The target is a DUF3791 domain-containing protein from Bacillota, or possibly one domain of it.

Target sequence: MMTANPILLQKKYARVIECFAKQQGLSLDEALGLFYHSEVYQLMRDGVSDMHCMSDLYLVEELRLEYTEKFLKNCQ

Starting nanobody, numbered sequentially along its chain: QVQLQESGGGLVQAGGSLRLSCAASGFTVQIYNSGWYRQAPGKEREFVAAIFGLGGTNYADSVKGRFTISRDNAKNTVYLQMNSLKPEDTAVYYCAAAVIVGVRFETYWGQGTQVTVSS

All structures and effects on binding described here were computed by a predictive model, and none was measured.

## Variant 1: L54Q

The L54Q variant of the binder was predicted to gain affinity, and it became the running best. In CDR2, Leu54 had rested against target residues Gln23, Gln24 and Gly25. Gln54 kept the Gln23 contact and hydrogen-bonded to Gln24 through its backbone, while binder Ile100 picked up target Leu26. An amide probably suited this polar patch better than a hydrocarbon did.

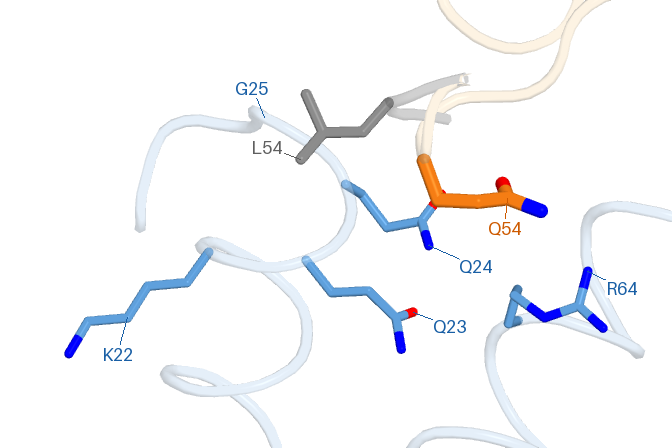
L54Q beside target Gln23, Gln24 and Gly25, with the old side chain in gray, the new one in orange and target residues in blue. Dashes in these pictures mark polar contacts in a single prediction; some don't hold up in repeat predictions, and the text doesn't count them.

## Variant 2: S34D

Under S34D, interaction with the target was predicted to be strongly disfavoured, and the substitution was dropped. Ser34 in CDR1 had only grazed target Phe71, and the variant could not be placed reliably. There may have been little room for a larger side chain here, particularly a carboxylate, which is costly to bury.

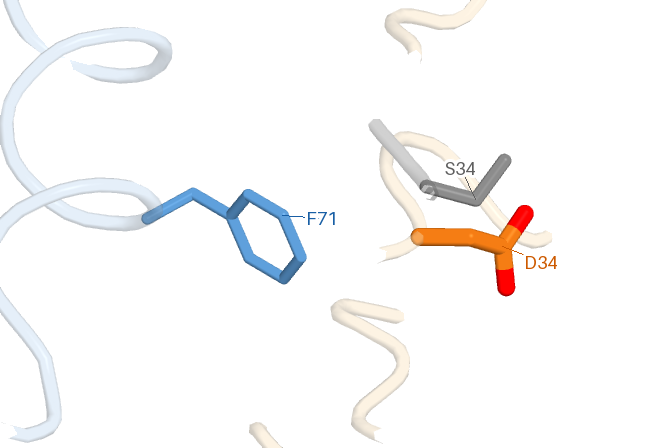
S34D near target Phe71.

## Variant 3: F52T and Q54Y

Given F52T and Q54Y, the model expected greatly diminished binding, so neither was kept. In CDR2, Phe52 had lain against target Thr68 and Leu72, and Gln54 had met target Gln23 and Gln24. No trustworthy complex emerged. Threonine may have been too small to cover the helix surface, although the tyrosine could also have been responsible.

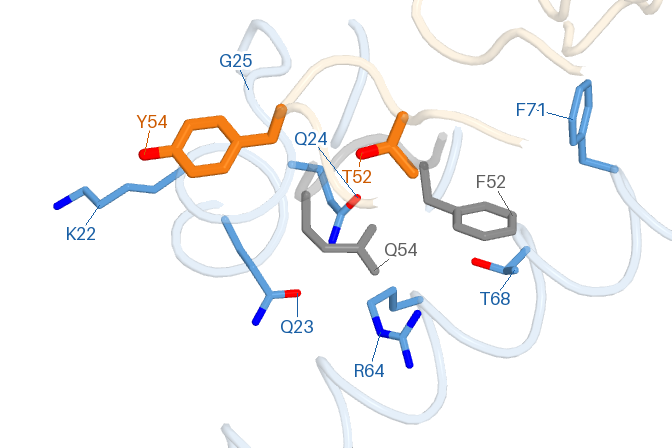
F52T and Q54Y with target Gln23, Gln24, Arg64, Thr68 and Phe71.

## Variant 4: N33M and T107Q

Predicted affinity for N33M with T107Q was severely compromised, and the running best stood. Asn33 in CDR1 had hydrogen-bonded to the backbone of target Tyr67, Thr107 in CDR3 had bonded to target Asn74, and both had touched target Phe71. The variant's binding position was uncertain. Methionine cannot replace the amide's hydrogen bond, which may explain part of the loss.

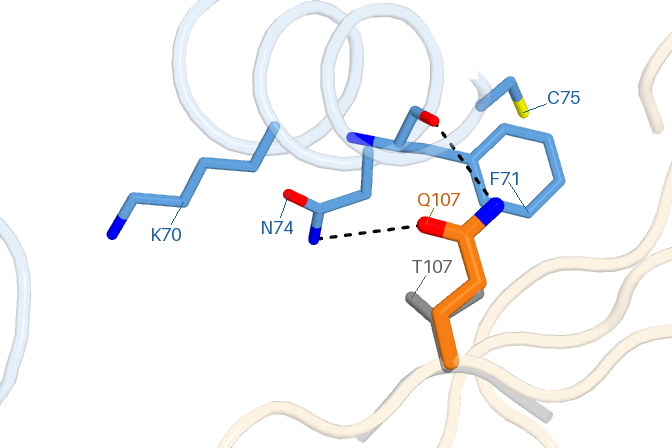
T107Q beside target Phe71 and Asn74.

## Variant 5: Q30S and V103G

Against the running best, Q30S with V103G was predicted to make a better binder, and both were carried forward. In CDR1, Ser30 largely gave up the glutamine's contact with target Glu30. In CDR3, Gly103 replaced the valine's packing against target His37 with a backbone hydrogen bond. Binder Arg104 also engaged His37, and framework Arg45 bonded to the backbone of target Cys75. Glycine may have let the loop settle closer, though its effect was not isolated.

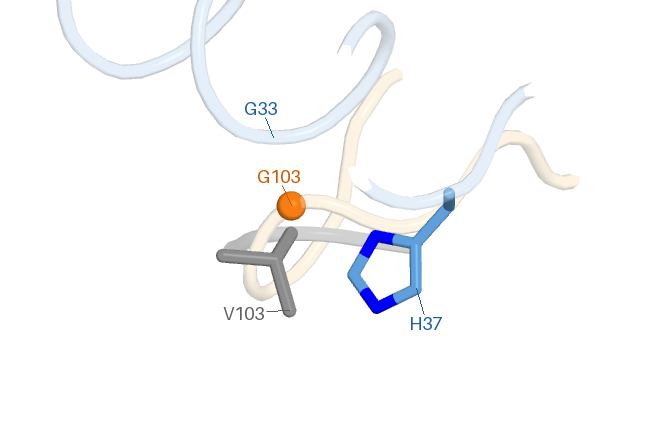
V103G near target Gly33 and His37.

## Variant 6: G53R and T107Q

The G53R and T107Q variant lost predicted affinity and was set aside. Gly53 in CDR2 had scarcely reached target Gln24, whereas Arg53 bonded to the backbone of target Gly25. Binder Gln107 kept the threonine's packing, but its hydrogen bond moved to the backbone of target Asn74. New contacts formed around target Phe71 and Leu72, yet binder Asn33 and Arg45 lost their hydrogen bonds, which perhaps outweighed the gains.

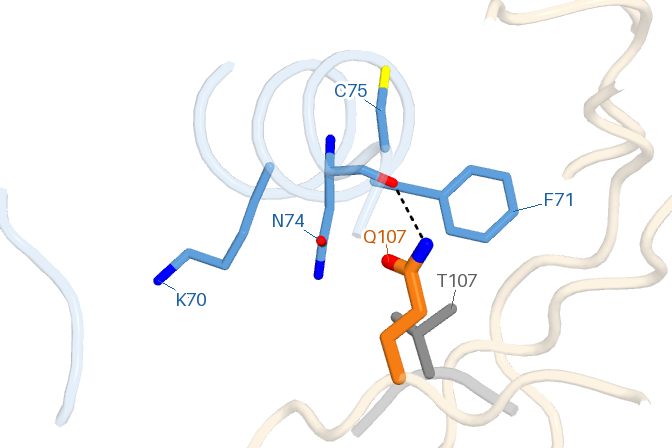
T107Q with target Lys70, Phe71, Asn74 and Cys75.

## Variant 7: N33S and F105Y

With N33S and F105Y, the modelled interaction was heavily disfavoured, and neither was retained. Binder Ser33 still touched target Phe71 but lacked the asparagine's bond to the Tyr67 backbone. In CDR3, Phe105 had packed against target Leu34, Tyr67, Lys70 and Phe71. Tyr105 stayed against Tyr67 and Lys70 and bonded to the Phe71 backbone, but left Leu34. New hydrogen bonds here and elsewhere apparently did not repay these losses.

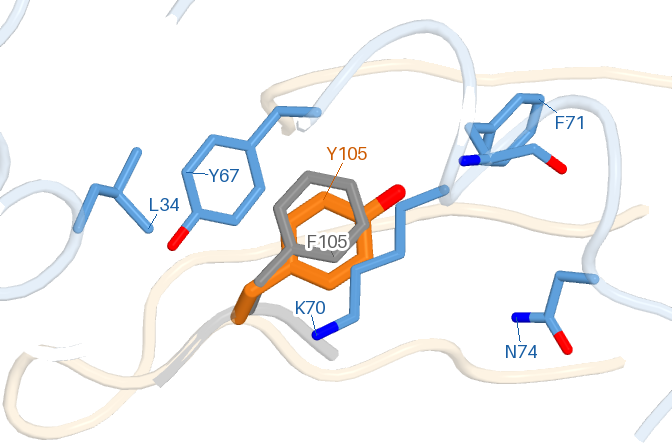
F105Y among target Leu34, Tyr67, Lys70 and Phe71.

## Variant 8: Q54Y and I100R

Given Q54Y and I100R, the model expected much weaker binding, and the pair was discarded. Binder Tyr54 added a hydrogen bond to target Arg64. In CDR3, Arg100 formed salt bridges with target Asp29 and Glu30 but gave up the isoleucine's contacts with Leu26 and Leu34. Binder Phe105 also came away from target Lys70 and Phe71. Salt bridges compete with water and may have been a poor exchange for nonpolar packing.

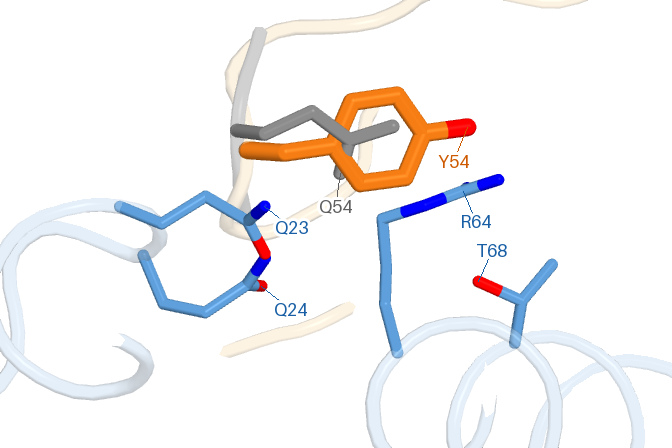
Q54Y beside target Gln23, Gln24 and Arg64.

## Variant 9: F105K

Computed affinity for F105K was badly compromised, so the running best was unchanged. The binder's phenylalanine had sat among target Leu34, Tyr67, Lys70 and Phe71, and with lysine the model found no dependable arrangement. A plausible cause was the positive charge, introduced beside target Lys70 in otherwise largely nonpolar surroundings.

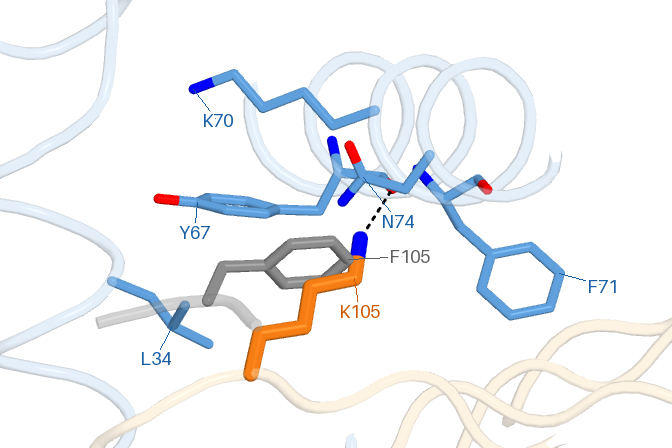
F105K with target Leu34, Tyr67, Lys70 and Phe71.

## Variant 10: S34L and G103N

Compared with the running best, S34L with G103N was predicted to leave a far poorer binder, and both were rejected. Binder Ser34 had lain at the edge of target Phe71, and the backbone of binder Gly103 had bonded to target His37. The variant had no reliable placement. Both substitutions enlarged small residues, so crowding at either site was possible.

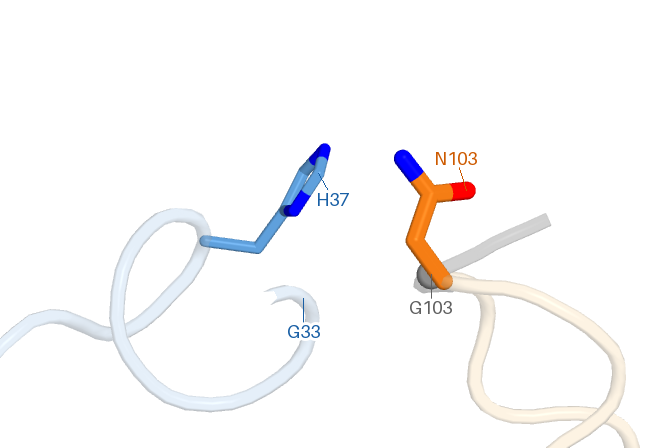
G103N near target Gly33 and His37.

## Variant 11: Y32L and F105D

The Y32L and F105D variant gained predicted affinity and became the running best. In CDR1, Leu32 lost the tyrosine's hydrogen bond to target Gln24 and its contact with Leu26, and nestled against target Gln24, Leu34 and Tyr67. Binder Asp105 gave up target Leu34 and Phe71 but added a salt bridge and a backbone hydrogen bond to Lys70. Binder Ser30 also bonded to target Glu30, and binder Gly103 paired backbone to backbone with target Leu34. The contrast with F105K suggested that charge mattered at binder position 105, although the gain belonged to the pair.

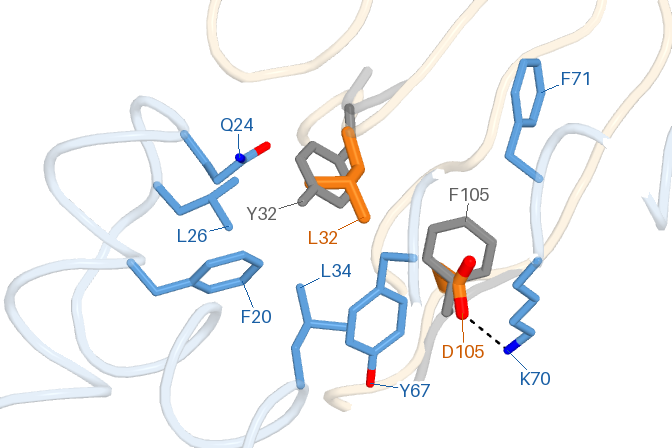
Y32L and F105D among target Gln24, Leu34, Tyr67 and Lys70.

## Variant 12: L32Y and Q54Y

Under L32Y and Q54Y, binding was predicted to be disfavoured, and neither was adopted. Binder Tyr32 touched target Leu26 and Leu34 but lacked the leucine's contacts with Gln24 and Tyr67. Binder Tyr54 preserved packing against target Gln23 and Arg64 and added a hydrogen bond to the latter. Leucine may have fitted its site better, but either tyrosine could have caused the decline.

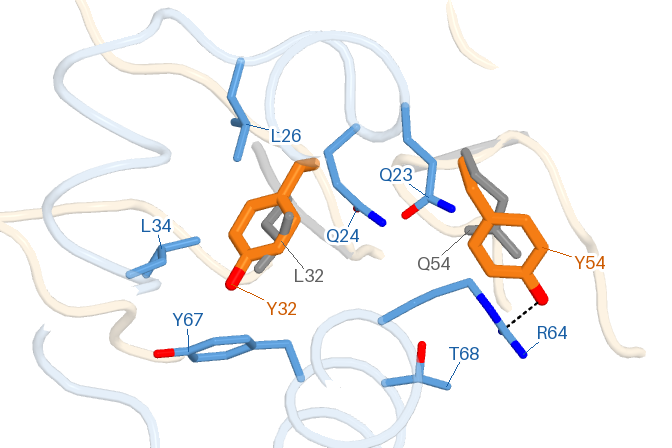
L32Y and Q54Y with target Gln23, Gln24, Leu26, Leu34, Arg64 and Tyr67.

## Variant 13: S30L and S34L

Given S30L and S34L, the model expected sharply diminished binding, so both serines stayed. Binder Ser30 had hydrogen-bonded to target Glu30, which a leucine side chain cannot do, and binder Ser34 had just brushed target Phe71. No convincing complex formed. As with the earlier replacements of Ser34, limited space was a possible cause.

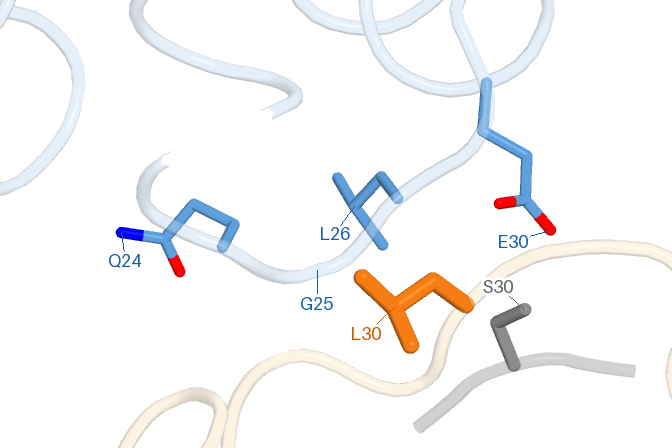
S30L laid onto the earlier design's pose, near target Leu26 and Glu30.

## Variant 14: F52L and R104L

Expected affinity for F52L with R104L was compromised, and the running best held. Binder Leu52 touched target Thr68 and Phe71, where phenylalanine had covered Thr68 and Leu72. In CDR3, Leu104 remained against target His37 without the arginine's hydrogen bond. Binder Leu32 also lost target Leu34, and binder Gln54 lost target Arg64, suggesting a wider loosening.

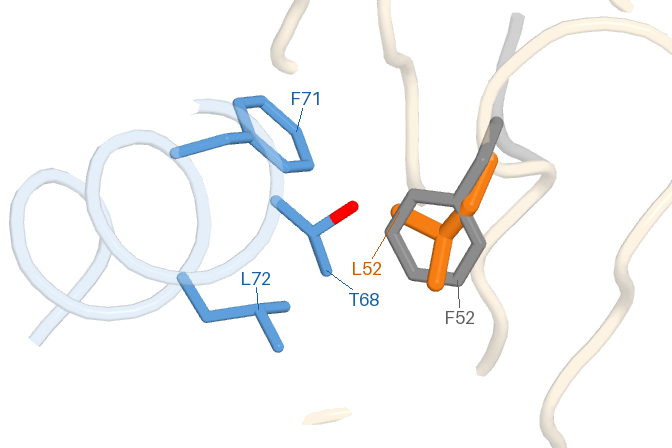
F52L beside target Thr68, Phe71 and Leu72.

## Variant 15: N33I and A97V

Against the running best, N33I with A97V was predicted to give a much poorer binder, and neither was kept. Binder Ile33 touched target Phe71 but could not supply the asparagine's bond to the Tyr67 backbone. In CDR3, Val97 hardly met Phe71, much like the alanine before it. Contacts also shifted around binder Leu32, Phe52 and Gln54. The missing hydrogen bond was again a likely contributor, though the valine's bulk could not be excluded.

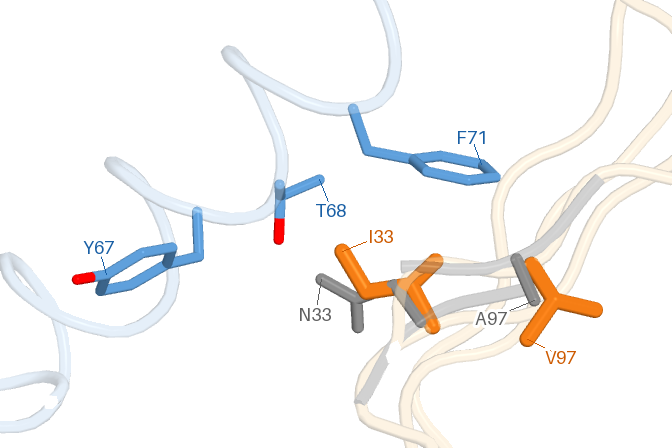
N33I and A97V near target Tyr67, Thr68 and Phe71.

## Variant 16: Q54Y and D105F

The Q54Y and D105F variant was predicted to lose affinity and was not carried forward. Binder Tyr54 added hydrogen bonds to target Gln24 and Arg64. Binder Phe105 regained target Leu34 and Phe71 but surrendered the salt bridge and backbone bond to Lys70, and binder Gly103 lost its bond to target Leu34. This was consistent with a preference for aspartate, although Q54Y confounded the comparison.

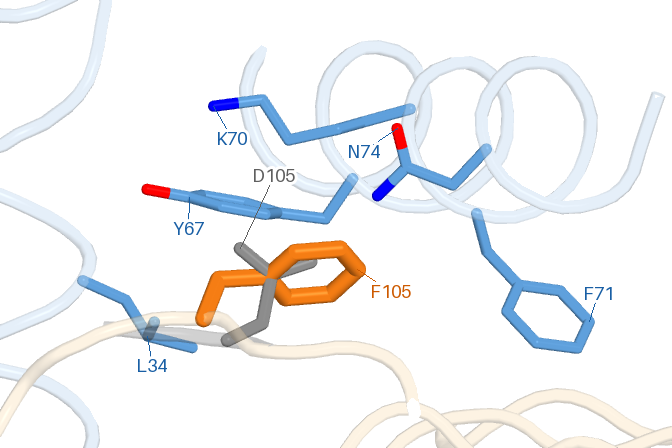
D105F among target Leu34, Tyr67, Lys70 and Phe71.

## What the target wants from a binder

The overall best was variant 11, carrying Q30S, Y32L, L54Q, V103G and F105D. It was predicted to bind far better than the start, with a confidently modelled interface.

Final sequence: QVQLQESGGGLVQAGGSLRLSCAASGFTVSILNSGWYRQAPGKEREFVAAIFGQGGTNYADSVKGRFTISRDNAKNTVYLQMNSLKPEDTAVYYCAAAVIVGGRDETYWGQGTQVTVSS

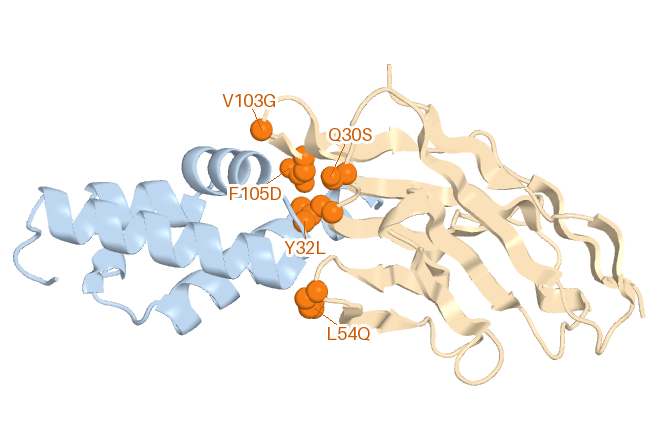
The whole final complex, with the target in pale blue, the binder in pale orange and side chains that differ from the start as orange spheres.

The predictions favoured nonpolar cover of the target helix that runs through Tyr67 and Cys75. Binder Phe52 lay on target Thr68 and Leu72, binder Ala96 and Ala98 on target Phe71, and framework Tyr37 and Trp109 on target Cys75. Around target Leu34, the favoured binder side chains were aliphatic, Leu32 and Ile100.

They also favoured well-placed polar groups on the binder: Asn33 for the backbone of target Tyr67, Asp105 for target Lys70, Thr107 for target Asn74, Ser30 for target Glu30, and Gln54 beside target Gln23 and Arg64. A flexible Gly103 and a hydrogen-bonding Arg104 suited target His37.

The clearest things to avoid in the binder were lysine at 105 and aspartate at 34, each tested alone. Paired substitutions argued less directly against replacing Asn33, shrinking Phe52, or placing leucine at 34, tyrosine at 54, arginine at 100 or glutamine at 107. Extra hydrogen bonds and salt bridges were no guarantee of better predicted binding when existing contacts were lost with them.